# Designing a minibinder against a transglutaminase-like protein

The target is a transglutaminase-like domain-containing protein from Gammaproteobacteria.

Target sequence: MSVWHDALEIGLLPLEETGLYCDGMTYVISHLLRKGGIPHRSYIGYVKDEKHGDLVVPHCWVKLEGDGDWVIDLRLRTWLGDDDEVPHGVFQLAGWSRFTYRGQSMAGIDLDEEAVEAMTDGKLSHVKVHR

Starting minibinder: SHEEELEKYKEEHFGNAPDIDFGARRQMKKFVQLLKEASGDNKEFIKKLNDKLMELFDAGKSYSEIADELIELYKEFEN

A model of the two together, with the target as the first chain:
């Protein structure tokens, strides 16, 4: 249900306040999802804005496993602007036909809690991931 | 020259680094920015650059291979 996805988005949005680039953000989100037992896969590739021809490369994002083609991306607006027409948060990619996400599975890294705390500048306590 | 700067950047960041290096992704983004700046933000070059990047990423090329190809594209632009 989209209620669960909305709750996930709300829980992850505090990560916006970190200084993480898309790859670090992807590693931290994956760490949190793994701790929550949420099946997912991380990707690296590019995002094309089919309307304006802009390309964001390289770019990293998370995709939830299962039905619905759910993407987690908190850093695309950094490149394309803070605009409601640019996807942000936890969203179904099929609803954003203007944007093409292309990439390959990204190798994970082991992060312990100390590393994640350092990467998030102490903001981790504001982040909530619920199964 | 811009060409010399691009070659030096490539050698420093992609020539000996493994493709899975955490920092290499940030350096590739920065390298793309350097190429745009070297072209004087030329619109036709940027379009060709974007097309080439999509091609190379779709093909799964290493960052060293990508950097080589992008420098060749820049050389063609300069000539």
């Amino acid at each position: 249900m989209s209620v669960w996805h909305d709750a996930l988005e709300i829980g992850l949005l505090p990560l916006e306040e970190t200084g993480l680039y898309c790859d670090g953000m992807t590693y931290v989100i994956s760490h949190l999802l793994r701790k929550g037992g949420i099946p997912h896969r991380s990707y690296i590739g590019y995002v094309k804005d089919e309307k304006h021809g802009d390309l964001v490369v390289p770019h990293c994002w998370v995709k939830l496993e299962g039905d619905g083609d759910w993407v987690i991306d908190l850093r695309l607006r950094t490149w394309l602007g803070d605009d409601d027409e640019v996807p942000h948060g936890v969203f179904q990619l099929a609803g954003w036909s203007r944007f093409t996400y292309r990439g390959q599975s990204m190798a994970g890294i082991d992060l312990d809690e100390e590393a994640v705390e350092a990467m998030t500048d102490g903001k981790l306590s504001h982040v909530k991931v619920h199964r | 020259s811009h060409e010399e700067e691009l070659e030096k950047y490539k050698e420093e960041h992609f020539g000996n680094a493994p493709d899975i290096d955490f920092g290499a992704r940030r350096q590739m983004k920065k390298f793309v920015q350097l190429l745009k700046e070297a072209s004087g933000d030329n619109k036709e070059f940027i379009k060709k650059l974007n097309d080439k990047l999509m091609e190379l990423f779709d093909a799964g090329k290493s960052y060293s291979e990508i950097a080589d190809e992008l420098i060749e594209l820049y050389k063609e632009f300069e000539n």

Every structure and outcome here reflects how a prediction model sees the interface, and none is a laboratory measurement.

## Step 1

Problem: What does p.Lys29Tyr/p.Phe57Arg, in the binder's second and third helices, do to the starting design?

Solution: The pair is expected to hurt badly. Originally, Lys29 hydrogen-bonds to the backbone of target Pro58 and leans on target Trp79, while Phe57 covers target Gly45, Tyr46, Val57 and Pro58. The variant cannot be placed reliably. Arginine probably suits that largely nonpolar patch poorly, but either change could be responsible.

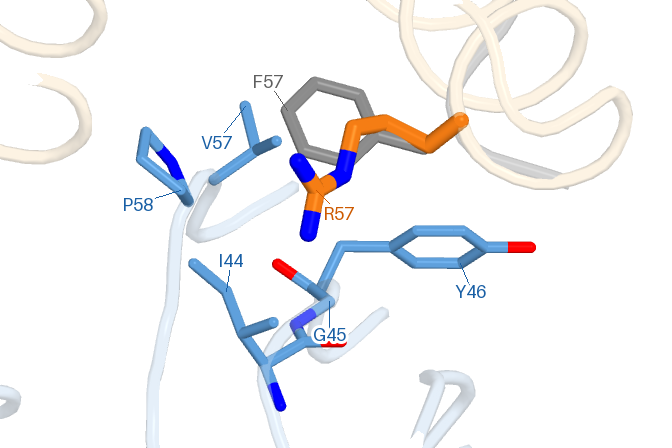
The p.Phe57Arg change overlaid on the earlier pose, with the old side chain gray, the new orange, and target Ile44, Gly45, Tyr46, Val57 and Pro58 blue. Here and below, any dashes link polar atoms that lie close in one sampled model; a bond that most other predictions lack is treated as absent in the text.

## Step 2

Problem: How does p.Ile20His, in a binder loop, fare?

Solution: It is expected to help and is carried forward. Ile20 has no consistent target contact, and His20 only grazes target Tyr27. So faint a contact leaves the gain unexplained.

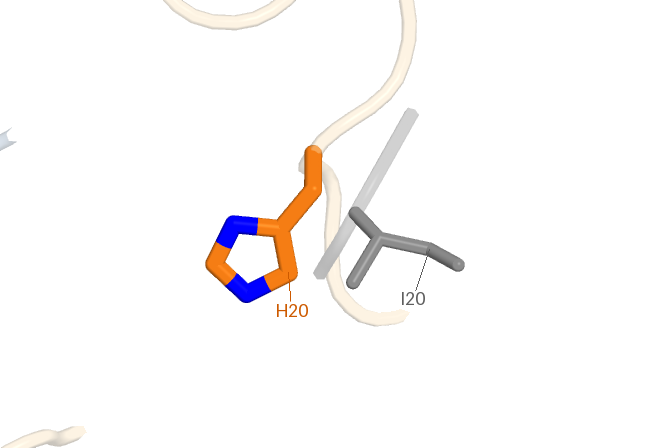
The p.Ile20His change, with no target residue near enough to draw.

## Step 3

Problem: What follows from p.Lys29Arg/p.Met54Glu, in the second and third helices?

Solution: Together they are expected to hurt. Arg29 keeps lysine's contacts with target Pro58 and Trp79. Glu54, like methionine, lies against target Tyr46, Lys48 and Leu55, and it adds a salt bridge to that lysine. These contacts do not account for the setback.

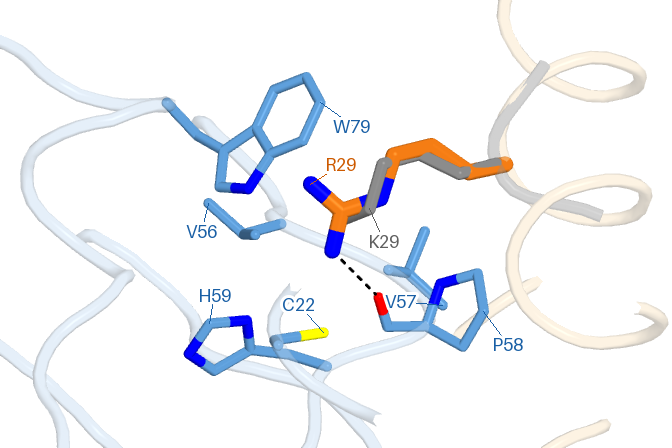
The p.Lys29Arg change near target Pro58, His59 and Trp79.

## Step 4

Problem: Does p.Asp58Asn, in the third helix, matter?

Solution: Yes, it is expected to hurt greatly. Binder Asp58 rests on target Tyr46 and hydrogen-bonds to it, whereas the asparagine variant has no dependable placement. The two side chains are similar in size, suggesting that the charge or the paired acceptor oxygens are important.

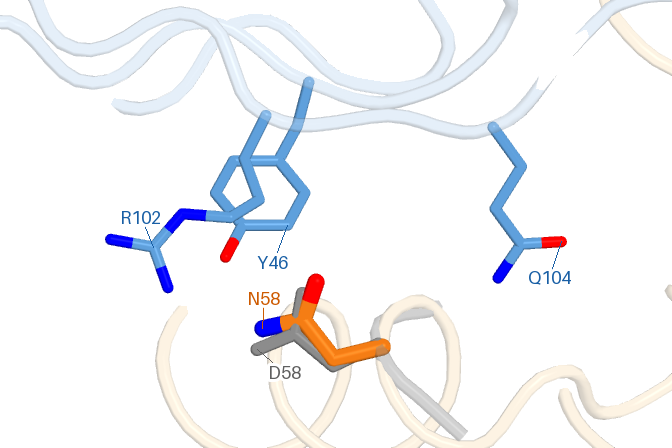
The p.Asp58Asn change overlaid on the earlier pose, with target Tyr46, Arg102 and Gln104.

## Step 5

Problem: How does p.Met54Ile compare with the best design so far?

Solution: This swap is expected to hurt severely. Ile54 still meets target Tyr46 and Leu55 but no longer reaches target Lys48. A shorter side chain that branches beside the backbone may fit this strand surface less well than flexible methionine.

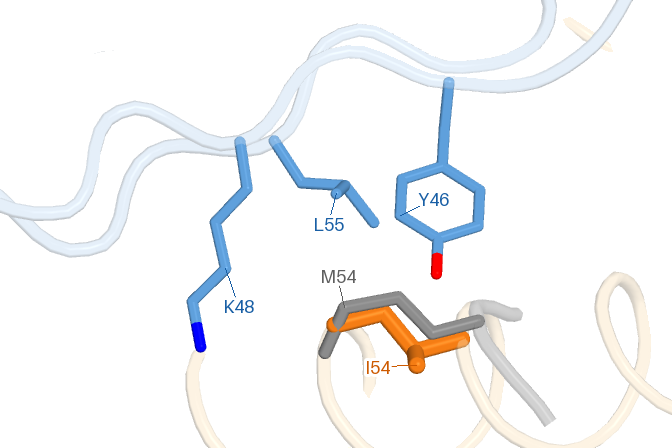
The p.Met54Ile change beside target Tyr46, Lys48 and Leu55.

## Step 6

Problem: What is the effect of p.Arg25Lys, in the second helix?

Solution: Lysine is expected to hurt. Arg25 lies against target Asp23 and Ile44 and hydrogen-bonds to target Tyr27. Lys25 loses that bond while adding contacts with target Cys22, Pro58 and Cys60. Placing a charge among these nonpolar neighbours is plausibly costly.

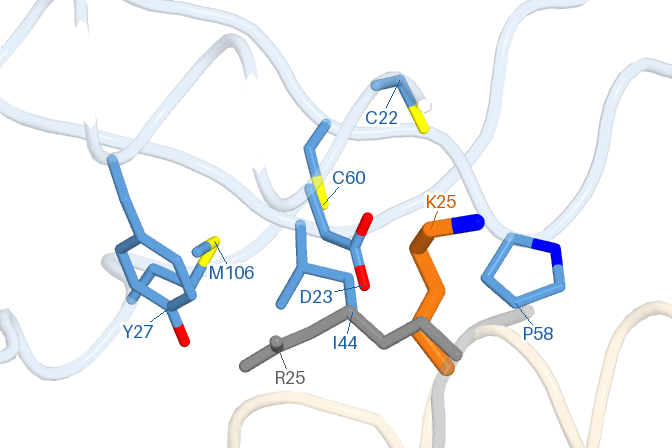
The p.Arg25Lys change among target Cys22, Asp23, Tyr27, Ile44, Pro58 and Cys60.

## Step 7

Problem: How does the second helix take p.Met28Leu/p.Lys29Tyr?

Solution: The combination is expected to hurt substantially. Leu28 preserves methionine's contact with target Pro58. Tyr29 still meets target Trp79 but loses the hydrogen bond to the target's Pro58 backbone, and binder Leu53 leaves target Leu55. The missing bond may contribute, though neither change is isolated.

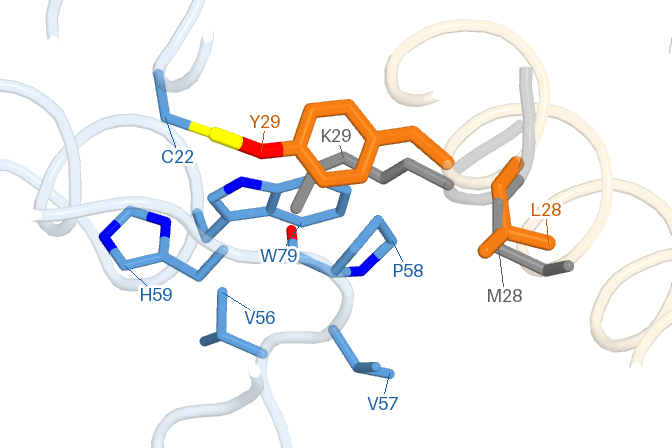
The p.Met28Leu/p.Lys29Tyr changes near target Pro58, His59 and Trp79.

## Step 8

Problem: What happens with p.Arg26Lys/p.Asp58Asn, in the second and third helices?

Solution: They are expected to hurt heavily. Beforehand, Arg26 touches target Tyr21 and Asp58 bonds to target Tyr46; afterwards, no trustworthy arrangement emerges. Asn58 alone does the same in step 4, so this says little about Lys26.

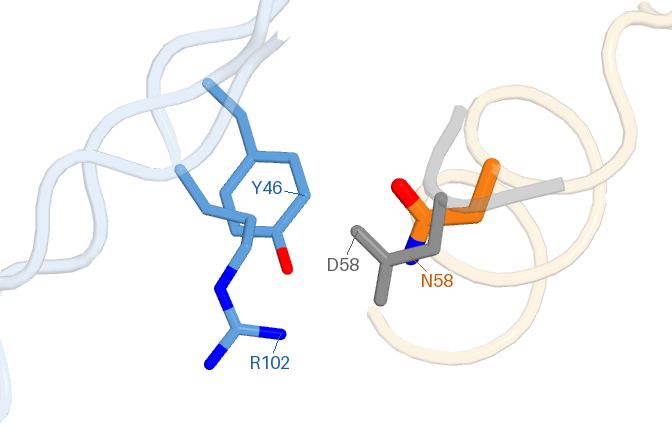
The p.Asp58Asn change beside target Tyr46 and Arg102.

## Step 9

Problem: Where does p.Arg25Met leave the design?

Solution: Methionine is expected to help, and it joins His20 in the best design so far. It gives up arginine's bond to target Tyr27, keeps target Asp23 and Ile44, and adds target Cys22, Pro58, His59 and Cys60. Lysine reaches much the same pocket, so the advantage probably comes from filling it without a charge. The gain comes despite binder Leu53 losing target Leu55 and binder Met54 losing target Lys48.

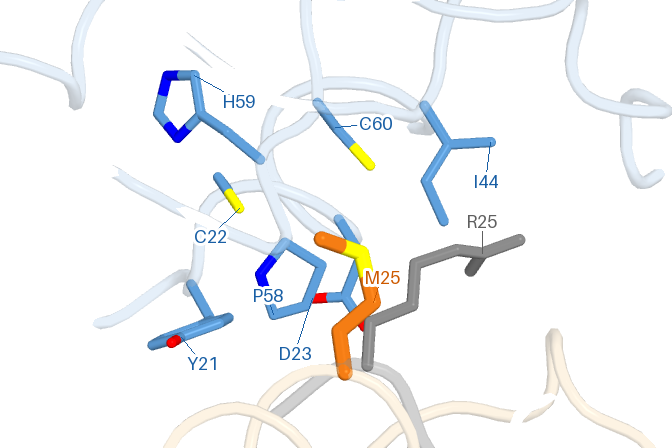
The p.Arg25Met change among target Cys22, Asp23, Ile44, Pro58, His59 and Cys60.

## Step 10

Problem: What does p.Phe22Leu/p.Met25Val, in the loop and second helix, do?

Solution: The pair is expected to help, and both changes are kept. Leu22 retains phenylalanine's contacts with target Tyr27 and Met119 but drops target Gly24. Val25 touches only target Asp23 and Pro58, while binder Lys29 now nestles against that proline. Smaller nonpolar side chains may let the binder seat better, but neither change can claim the credit alone.

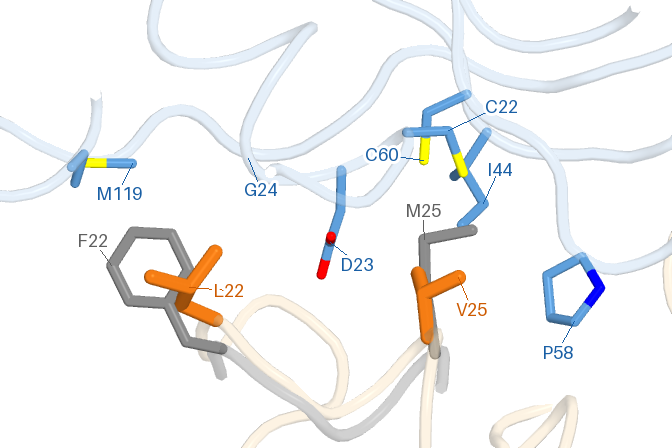
The p.Phe22Leu/p.Met25Val changes with target Asp23, Gly24, Pro58 and Met119.

## Step 11

Problem: How does p.Met54Leu fare in the third helix?

Solution: Leucine is expected to hurt greatly. It touches target Tyr46 and Leu55 just as methionine does, but binder Phe57 loses target Gly45 and Tyr46. As with isoleucine, branching near the backbone may fit awkwardly, here disturbing a neighbour one helical turn away.

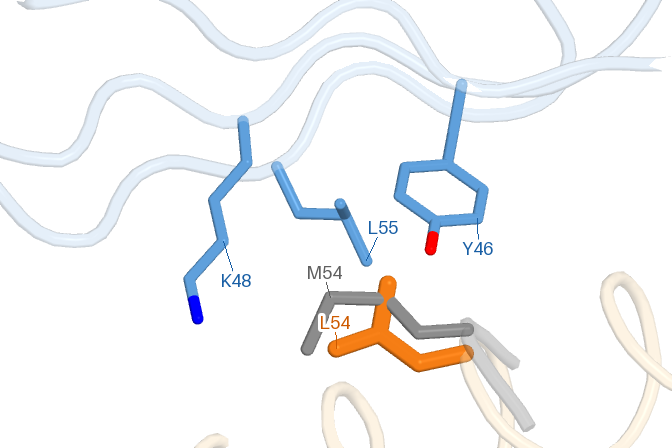
The p.Met54Leu change beside target Tyr46, Lys48 and Leu55.

## Step 12

Problem: What comes of p.Leu53Arg, in the same helix?

Solution: It is expected to hurt badly. Arg53 keeps leucine's contact with target Val57 and adds a hydrogen bond to its backbone. However, binder Phe57 loses target Tyr46 and Gln104, and binder Lys29 loses its packing against target Pro58. New contacts at binder His20 and Val25 apparently cannot compensate.

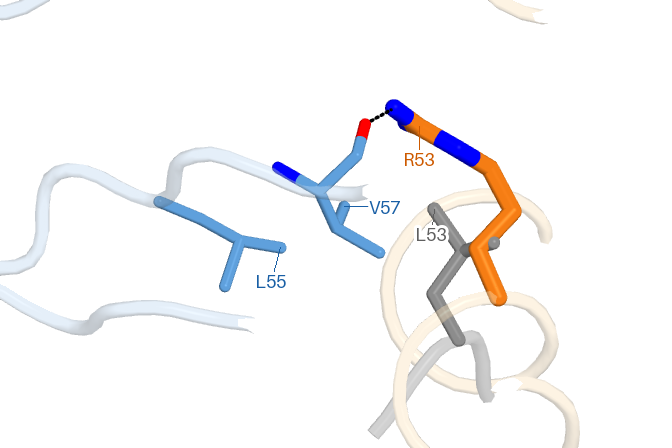
The p.Leu53Arg change beside target Leu55 and Val57.

## Step 13

Problem: How does the third helix respond to p.Phe57Trp/p.Asp58Glu?

Solution: Enlarging both residues is expected to hurt severely. Trp57 additionally reaches target Ile44 but loses the backbone hydrogen bond to target Gln104. In the best design so far, Asp58 hydrogen-bonds to target Tyr46, forms a salt bridge with target Arg102 and bonds through its backbone to target Gln104. Glu58 merely brushes the first two. Hydrogen bonds gained elsewhere do not appear to offset these losses.

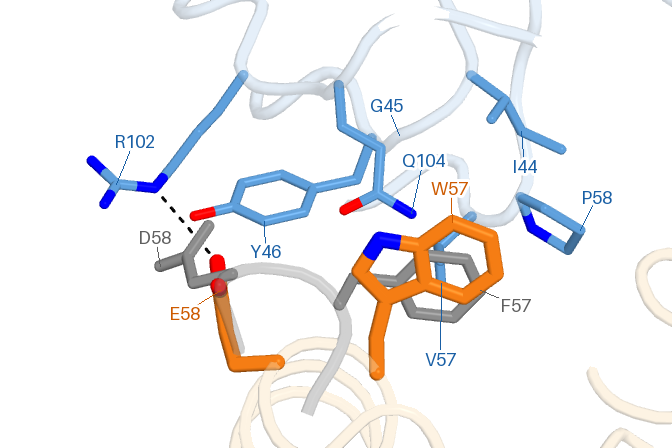
The p.Phe57Trp/p.Asp58Glu changes with target Ile44, Tyr46, Arg102 and Gln104.

## Step 14

Problem: What is the result of p.His20Asn/p.Met54Glu, in the loop and third helix?

Solution: The pair is expected to make little difference and is not kept. Asn20 preserves the backbone hydrogen bond to target Tyr27 and bonds to the backbone of target Ala107, a residue histidine simply touches. Glu54 adds a salt bridge with target Lys48, while binder Leu53 loses target Val57. Gains and losses may cancel.

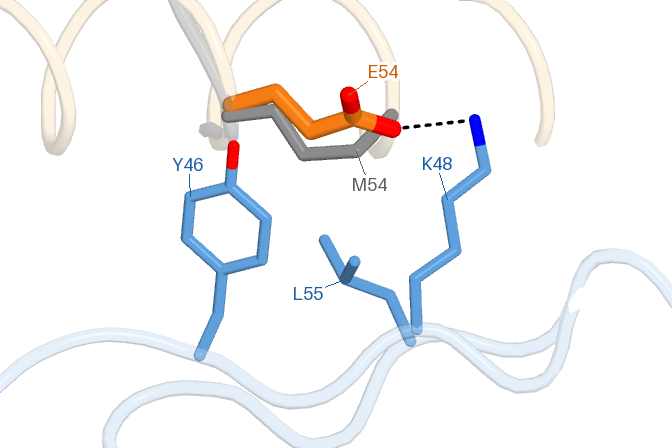
The p.Met54Glu change beside target Tyr46, Lys48 and Leu55.

## Step 15

Problem: What does p.Lys29Ile do in the second helix?

Solution: Isoleucine is expected to hurt. Its side chain cannot donate lysine's hydrogen bond to the target's Pro58 backbone. It leaves target Trp79 and sits against target Tyr21, Asp23 and Pro58 as the binder shifts and its loop contacts rearrange. Lysine's reach and polar tip probably help set the binder's position.

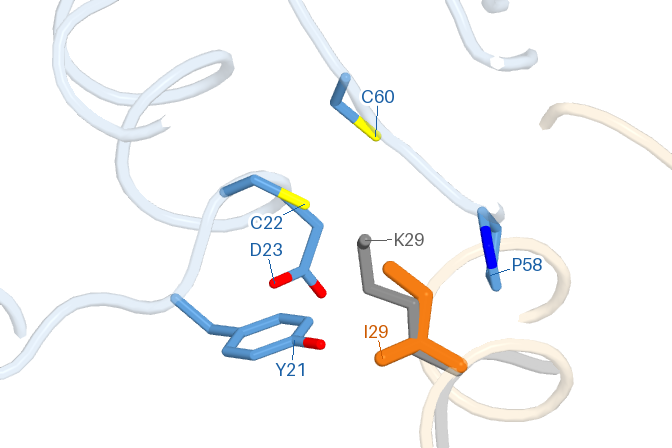
The p.Lys29Ile change, with the old binder overlaid on the new pose, near target Tyr21, Asp23 and Pro58.

## Step 16

Problem: How does p.Met54Glu fare alone?

Solution: It is expected to be roughly neutral, so Met54 stays. Glutamate keeps target Tyr46 and Leu55 and pairs with target Lys48. Like methionine, it is unbranched near the backbone, which may explain why it is tolerated where isoleucine and leucine are not. This points to Arg29 as the liability in step 3, although the surrounding design differs.

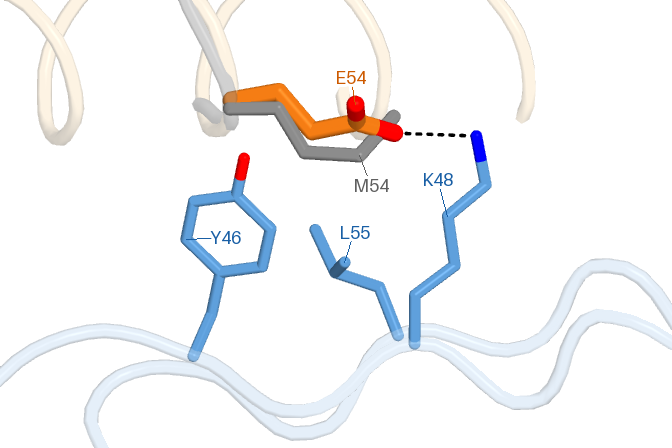
The p.Met54Glu change with target Tyr46, Lys48 and Leu55.

## Step 17

Problem: What about p.Phe57Trp by itself?

Solution: The larger ring is expected to hurt. Trp57 keeps phenylalanine's packing partners, adds target Ile44 and hydrogen-bonds to target Gln104, but binder residues 57 and 58 lose their backbone bonds to that glutamine. The bulk may nudge the helix away. The greater setback in step 13 suggests that Glu58 adds harm of its own.

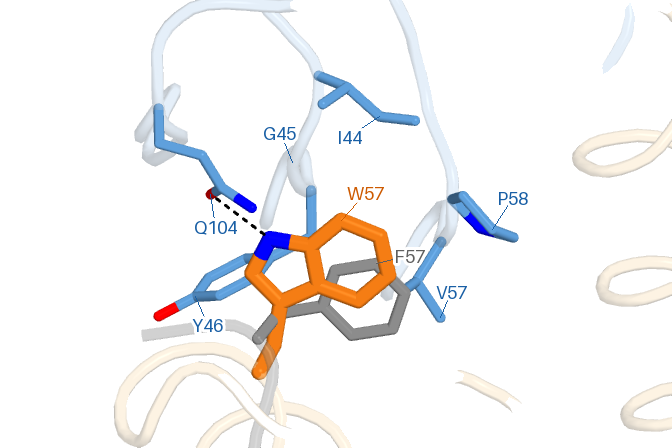
The p.Phe57Trp change among target Ile44, Gly45, Tyr46, Val57, Pro58 and Gln104.

## Step 18

Problem: Does p.Ala59Ser, in the third helix, matter?

Solution: Yes, serine is expected to hurt. Both residues only skim target Gln104, so the effect looks indirect. Binder Phe57 loses target Tyr46 and Gln104, and binder Asp58 loses its hydrogen bond to that tyrosine. Serine's lower preference for helices may unsettle this stretch.

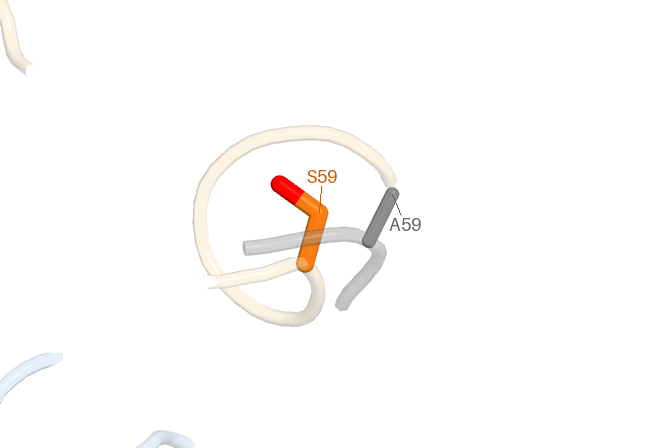
The p.Ala59Ser change, with no target residue near enough to draw.

## The final design and what the target wants

The best design overall comes from step 10. It carries p.Ile20His/p.Phe22Leu/p.Arg25Val, which together are expected to help greatly relative to the start, and its interface is predicted with confidence.

Final sequence: SHEEELEKYKEEHFGNAPDHDLGAVRQMKKFVQLLKEASGDNKEFIKKLNDKLMELFDAGKSYSEIADELIELYKEFEN

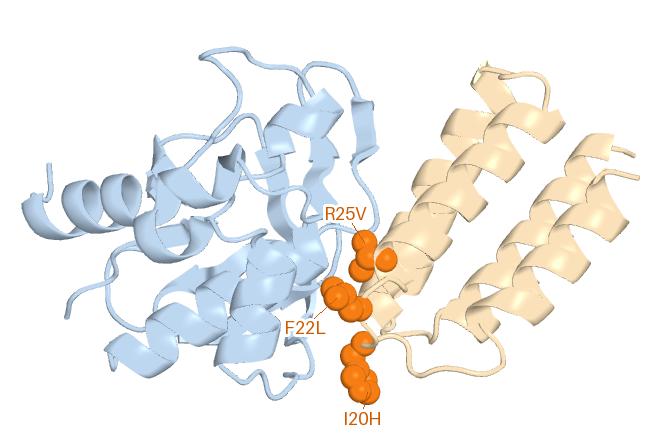
The whole final complex, with the target pale blue, the binder pale orange and side chains that differ from the start as orange spheres.

Against the target's strands, the predictions favor binder Phe57 on the patch around target Tyr46 and Val57, with binder Asp58 offering a short acidic side chain to target Tyr46 and Arg102. Nearby on the binder, they favor leucine at 53, alanine at 59, and methionine or glutamate at 54.

In the binder's second helix, they favor Lys29 reaching the backbone of target Pro58, and an uncharged, nonpolar residue at 25. Valine there does best in company with Leu22 and His20 in the loop beside target Tyr27.

On the binder, the predictions disfavor a positive charge at 25 or 53, branching near the backbone at 54, extra bulk at 57, and replacing Lys29 or Asp58. Added contacts alone are a poor guide, especially when they displace those made by Lys29, Phe57 and Asp58.